Reading a minibinder interface on an archaeal YhbY protein

The target is a YhbY family RNA-binding protein from Archaea, or possibly one domain of it. The site is a mostly helical surface mixing polar, acidic and hydrophobic side chains, and the binder is a 91-residue miniprotein.

Target sequence: MPKKPAPAPLSHHQLEPALRIGKAGITEETIKKLTHILKKNKTVKVKFLASAIQDNKKQLAEQLADSTNTKIVHRVGFVVVLARKS

Starting binder: NNNSEEERREERRRVRQKLIILLYKFKNKMKGKHRREIERLLEMVRKAKNARDLYKIVRELRRFLRKSGFLSPDDERALREMIRALMPLMQ

Computed backbone of the complex, before any changes:
């Protein structure tokens, strides 16, 4: 018997992104902003706009993590959450 | 003193950022064993602890690009600038 739907739990995709990456891609300015945010916060949520993505969403997320020296703790669709390495 | 040491760390971070951008540029262009070599260099960047580690990686990338025929004048200039920035940081 199906049960009535429960409210969705809170997740990373419900938080507002700290930064959006568009047509310009991953730039030095983007990295500086993220590095600054990561000095103050353990995690940061980033959204890639469709204009930033061609066919390599996973690779863009990996590049962003490498550039900020972080790890990917959540990646779904156009959204990635990065965390400082301890 | 603290300002000088902080400036040295910032310069190292700046070079590391440029190196990663360049490595991903070539990862996107290359396939097969050439892409695997770029991936190996990226792993070395992830493990790098100091300016000397980055210096070795920049030199390996330059050598690899030269041997593989992908070393443009602009990329050579960028790699040379990275080497120049890293050398004072290795003392």
């Amino acid at each position: 018997m199906p049960k009535k739907p429960a409210p969705a739990p809170l997740s990373h995709h419900q938080l507002e992104p700290a930064l959006r990456i568009g047509k310009a891609g991953i730039t030095e300015e983007t990295i500086k902003k993220l590095t600054h945010i990561l000095k103050k916060n353990k995690t940061v949520k980033v959204k890639f706009l469709a204009s930033a993505i061609q066919d390599n969403k996973k690779q863009l997320a990996e590049q962003l993590a490498d550039s900020t020296n972080t790890k990917i703790v959540h990646r779904v669709g156009f959204v990635v959450v990065l965390a400082r390495k301890s | 003193n603290n300002n000088s040491e902080e400036e040295r760390r910032e310069e190292r971070r700046r070079v590391r950022q440029k190196l990663i951008i360049l490595l991903y540029k070539f990862k996107n262009k290359m396939k097969g064993k050439h892409r695997r070599e770029i991936e190996r260099l990226l792993e070395m960047v992830r493990k790098a602890k100091n300016a000397r580690d980055l210096y070795k990686i920049v030199r390996e990338l330059r050598r690899f690009l030269r041997k593989s025929g992908f070393l443009s004048p602009d990329d050579e200039r960028a790699l040379r600038e990275m080497i120049r920035a890293l050398m004072p940081l290795m003392q």

At the start, the binder's first helix lies against two stretches of the target, one carrying Glu28 and Ile31, the other running from Gln59 through Asp66 and Ser67 to the loop residue Asn69. The binder's second helix also reaches Asp66.

All structures and binding changes here come from computer prediction, with nothing measured in the lab. Each variant is built on and compared with the incumbent, the best design so far. Mutations always refer to the binder.

Tighter or looser binding after Tyr24Ser? Prediction: much looser. Tyr24, on the first helix, lies against the target's Gln59, Gln63 and Asp66 and hydrogen-bonds to Asp66. With serine, the model cannot place the binder reliably. Serine keeps a hydroxyl, but presumably lacks the ring's reach and packing surface.

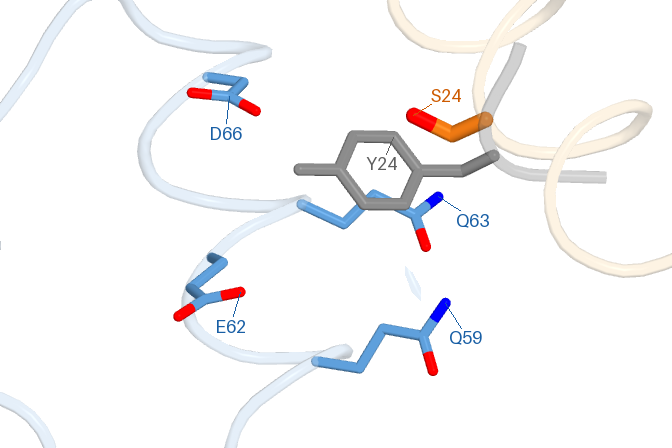
Tyr24Ser beside the target's Gln59, Glu62, Gln63 and Asp66, with the old side chain gray, the new one orange and target residues blue. These views use one predicted model apiece and draw its polar contacts as dashes; the text goes by what most predictions agree on, which may be fewer bonds.

True or false: Leu42Lys strengthens binding to the target. Prediction: false; binding is essentially unchanged. At this second-helix position, leucine and lysine both just graze the target's Asp66, and the added charge forms no salt bridge. New hydrogen bonds elsewhere, from binder Arg16 to target Asn69 and binder Tyr24 to the target's Gln63 backbone, bring no clear benefit. Leucine stays.

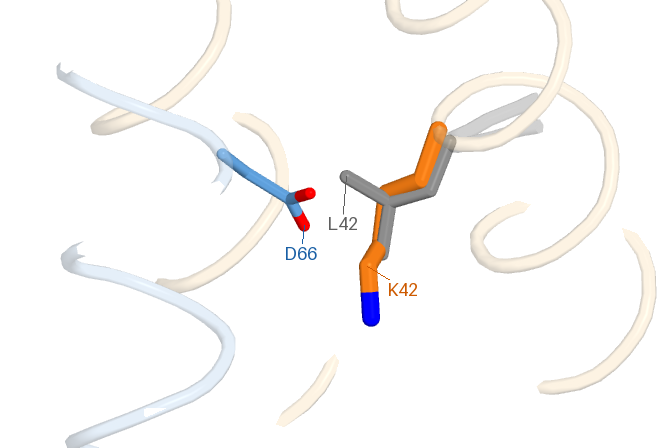
Leu42Lys near the target's Asp66.

Would Arg46Gln be considered an affinity-maturing change? Prediction: no, it erodes affinity severely. Arg46 extends from the second helix to pack against the target's Asp66 and form a salt bridge with it. The glutamine variant has no dependable binding arrangement, probably because a shorter, neutral side chain cannot replace that charge pairing.

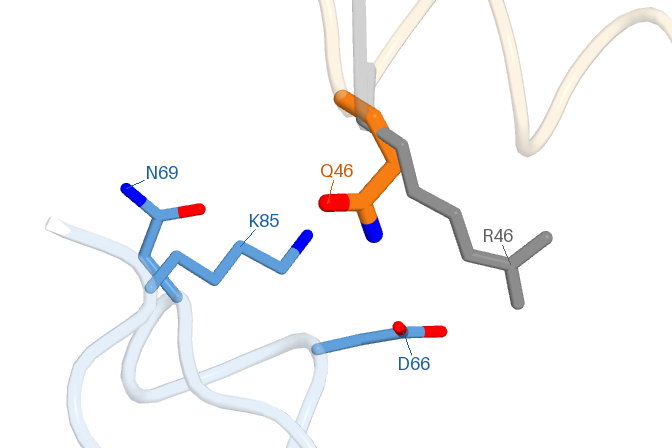
Arg46Gln with the target's Asp66, Asn69 and Lys85.

Does the Tyr24Asn variant gain or lose affinity compared with the incumbent? Prediction: it loses a great deal. Tyrosine's contacts with the target's Gln59, Gln63 and Asp66 give way to an uncertain placement. Asparagine can donate a hydrogen bond, but is likely too small to cover the same stretch of helix.

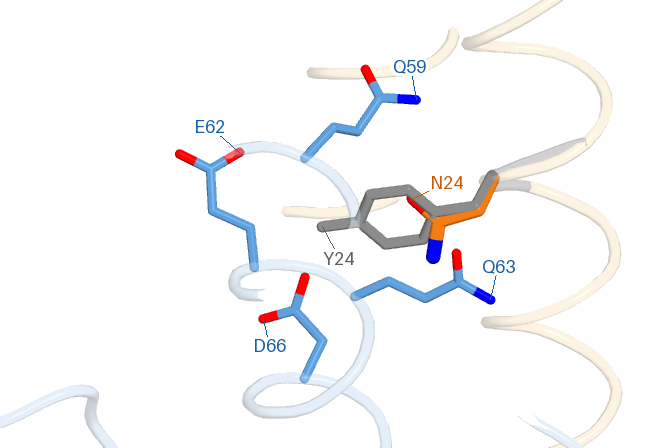
Tyr24Asn, overlaid on the incumbent's pose, with the target's Gln59, Glu62, Gln63 and Asp66.

Does Phe70Met affect how the binder binds the target? Prediction: it doesn't appear to. Neither side chain makes lasting contact with the target from this binder loop, which may explain the tolerance. Binder Arg16 stops packing against target Asn69, at no evident cost, and the incumbent stands.

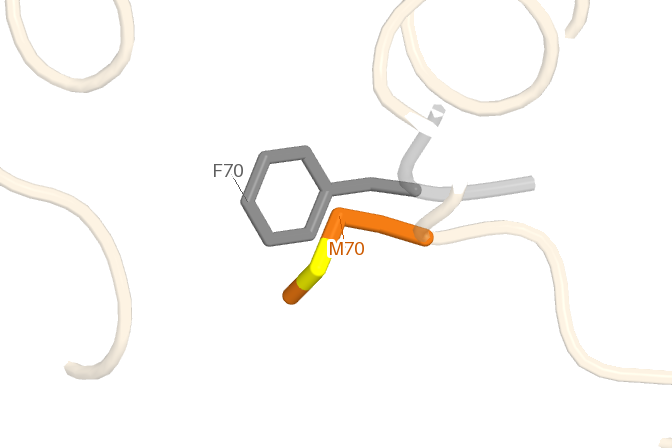
Phe70Met, with no target residue close enough to be drawn.

Hypothetically, would Arg16Gln make this binder worse at binding the target or better? Prediction: far worse. Arg16, on the first helix, hydrogen-bonds to the backbone of the target's Asp66 and rests against Asn69. With glutamine, the model settles on no convincing complex. Arginine's length and charged tip plausibly suit the backbone oxygen exposed near the end of this target helix.

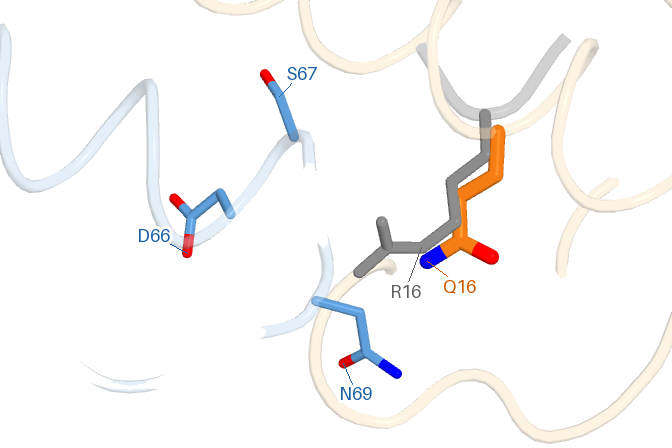
Arg16Gln with the target's Asp66, Ser67 and Asn69.

Tighter or looser binding after Leu42Val? Prediction: neither, really. Valine, like leucine, only brushes the target's Asp66. With a smaller side chain and a charged one both tolerated, this position seems peripheral. The incumbent keeps its leucine.

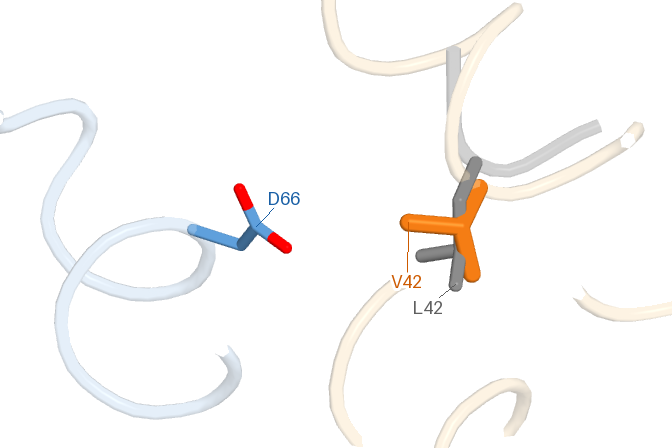
Leu42Val near the target's Asp66.

True or false: Gln17Ile strengthens binding to the target. Prediction: false; binding stays about the same. Gln17, on the first helix, packs against the target's Ile31, and isoleucine does likewise. A hydrophobic partner makes chemical sense for Ile31, but adds no new contact here, and the mutation is not kept.

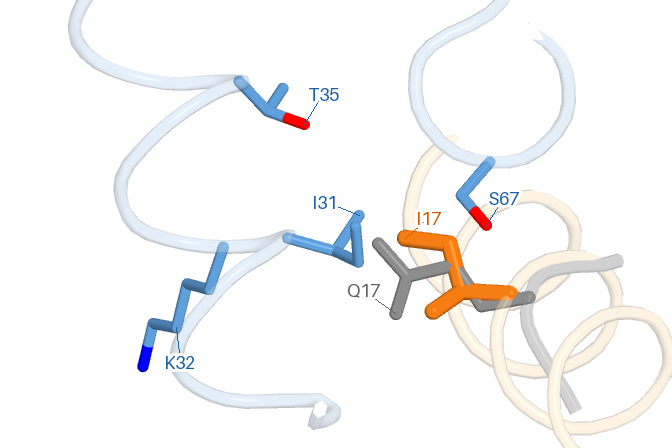
Gln17Ile with the target's Ile31, Lys32, Thr35 and Ser67.

Would Ile20Glu count as an affinity-maturing change? Prediction: no, affinity falls sharply. Ile20, on the first helix, nestles against the target's Asp66 and Ser67, whereas the glutamate variant cannot be positioned with any confidence. The likely trouble is a negative charge beside Asp66, together with lost hydrophobic packing.

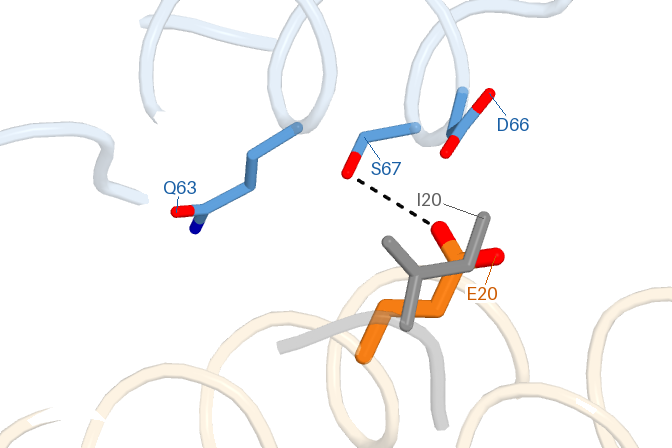
Ile20Glu with the target's Gln63, Asp66 and Ser67.

Does the Arg8Lys variant gain or lose affinity compared with the incumbent? Prediction: neither; affinity is conserved. This position, early in the first helix, keeps its positive charge and has no persistent target contact before or after. Binder Arg35 picks up a hydrogen bond to target Gln59 without noticeable benefit, so Arg8 remains.

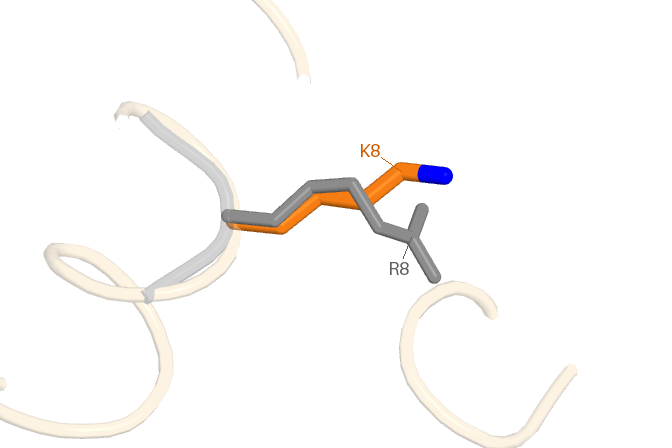
Arg8Lys, with no target residue close enough to be drawn.

Does Tyr24Glu affect how the binder binds the target? Prediction: it seems to; binding weakens greatly. No trustworthy arrangement replaces tyrosine's packing and hydrogen bond. The target's Glu62 and Asp66 may repel glutamate, but neutral serine and asparagine also fare badly, so losing the large phenolic side chain is the likelier common cause.

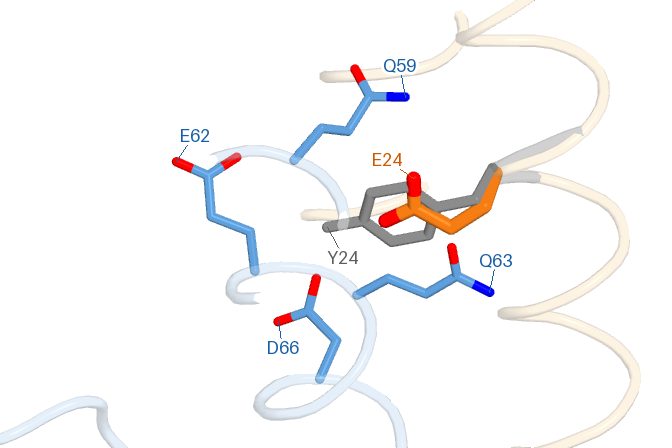
Tyr24Glu, overlaid on the incumbent's pose, with the target's Gln59, Glu62, Gln63 and Asp66.

Hypothetically, would Arg46Leu make this binder worse or better? Prediction: worse. Leucine cannot reproduce arginine's salt bridge with the target's Asp66, and the binder's placement becomes doubtful. The drop is smaller than with glutamine, a difference the contacts do not explain, but both results suggest that the positive charge matters.

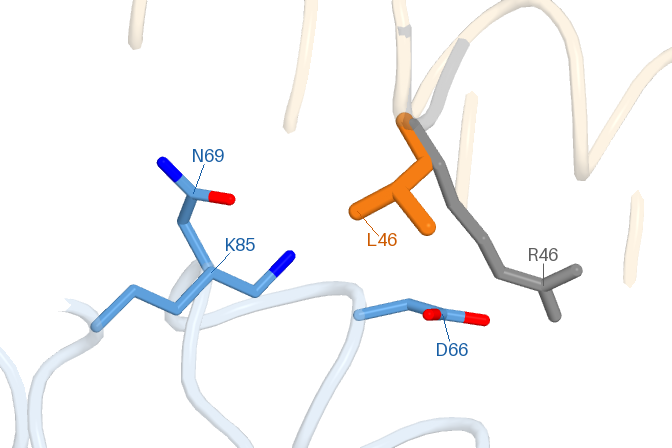
Arg46Leu, overlaid on the incumbent's pose, with the target's Asp66, Asn69 and Lys85.

Tighter or looser binding after Ile21Phe? Prediction: much tighter. Ile21, on the first helix, hardly reaches the target's Glu28 and Gln63, while phenylalanine packs against Thr27 and Glu28. The larger ring apparently fills space that isoleucine leaves open. Binder Gln17 also gains hydrogen bonds to the target's Thr35 and Ser67 backbone, and binder Glu10 forms a salt bridge with target Lys39. This variant becomes the incumbent.

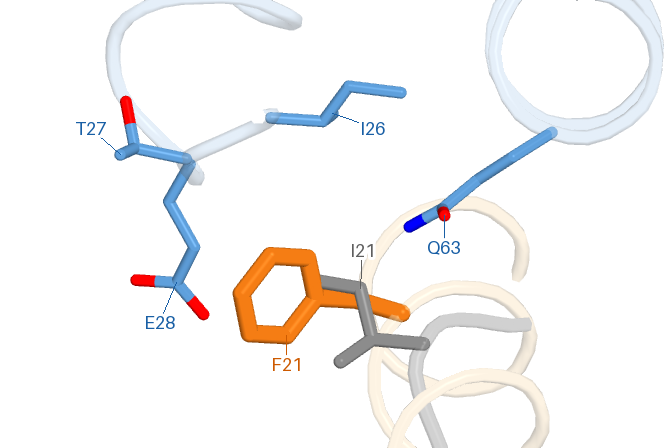
Ile21Phe with the target's Ile26, Thr27, Glu28 and Gln63.

True or false: Asn28Arg strengthens binding to the target. Prediction: false; binding gets weaker. The binder's Asn28, on the first helix, hydrogen-bonds to the target's Gln59, and arginine bonds to Gln63 instead. Binder Glu10 loses its new salt bridge and binder Gln17 its new hydrogen bonds, suggesting that the longer side chain shifts how the helix sits. Asparagine stays.

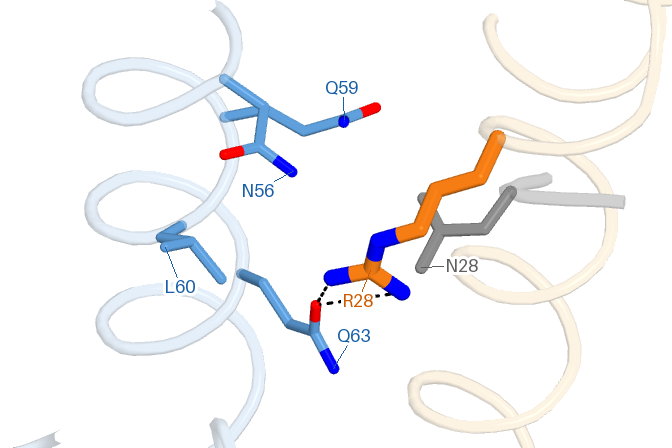
Asn28Arg with the target's Asn56, Gln59, Leu60 and Gln63.

Would Gln17Val be considered an affinity-maturing change? Prediction: yes, it matures affinity. Valine keeps the packing against the target's Ile31 but gives up glutamine's hydrogen bonds to Thr35 and the Ser67 backbone, and binder Glu10 loses its salt bridge. In exchange, the binder's Phe21 packs against target Ile26, its Lys18 forms a salt bridge with target Glu28, and its Arg16 hydrogen-bonds to target Asn69. A compact side chain may let the helix settle better. Isoleucine made no difference here, but it was tried without Phe21, so size and context cannot be separated. The new incumbent carries Ile21Phe/Gln17Val.

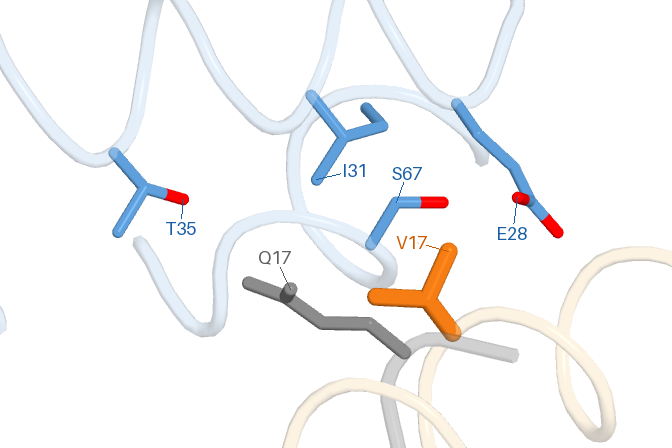
Gln17Val with the target's Glu28, Ile31, Thr35 and Ser67.

Does the Arg12Leu variant gain or lose affinity compared with the incumbent? Prediction: neither; affinity holds level. At this first-helix position, neither arginine nor leucine engages the target consistently, which is probably why removing the charge matters little. The mutation is not carried forward.

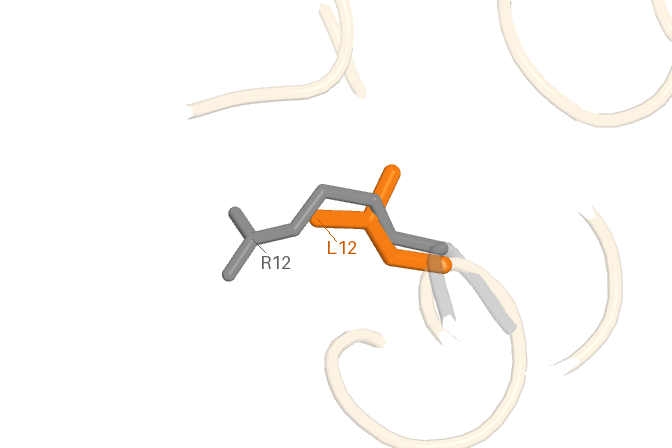
Arg12Leu, with no target residue close enough to be drawn.

The best design overall is Gln17Val/Ile21Phe, predicted to bind far better than the starting binder, with a confidently modelled interface.

Final binder: NNNSEEERREERRRVRVKLIFLLYKFKNKMKGKHRREIERLLEMVRKAKNARDLYKIVRELRRFLRKSGFLSPDDERALREMIRALMPLMQ

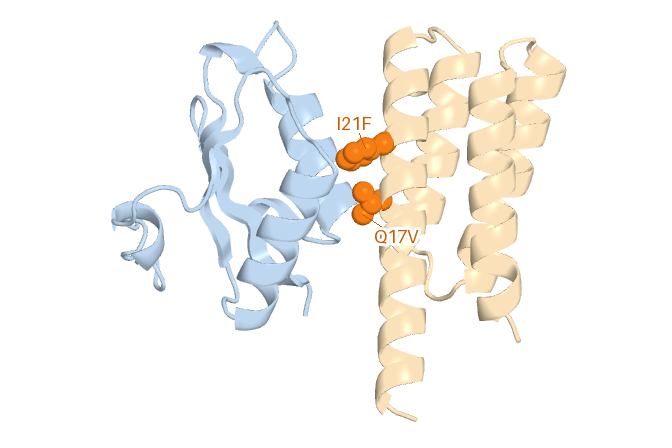
The whole final complex, with the target pale blue, the binder pale orange and the side chains that differ from the start as orange spheres.

So what does this target want? The predictions favor a binder that surrounds the target's Asp66 with complementary side chains: Arg46 for the salt bridge, Arg16 for the backbone and nearby Asn69, hydrophobic Ile20 for packing, and Tyr24 for both a hydrogen bond and a broad surface against Gln59 and Gln63. They also favor a short polar residue, Asn28, facing the target's Gln59, which binder Lys27 touches too.

On the other stretch, the predictions favor a large aromatic at binder position 21, lying against the target's Ile26, Thr27, Glu28 and Ile31, with a small hydrophobic valine at position 17. Binder Lys18 pairs with target Glu28, though its contribution is not tested separately.

The models argue against replacing the binder's Tyr24 with a smaller polar or acidic residue, removing the charge at 16 or 46, introducing an acid at 20, or lengthening 28 to arginine. The changes tried at binder positions 8, 12, 42 and 70, which have little or no target contact, leave predicted binding about where it was.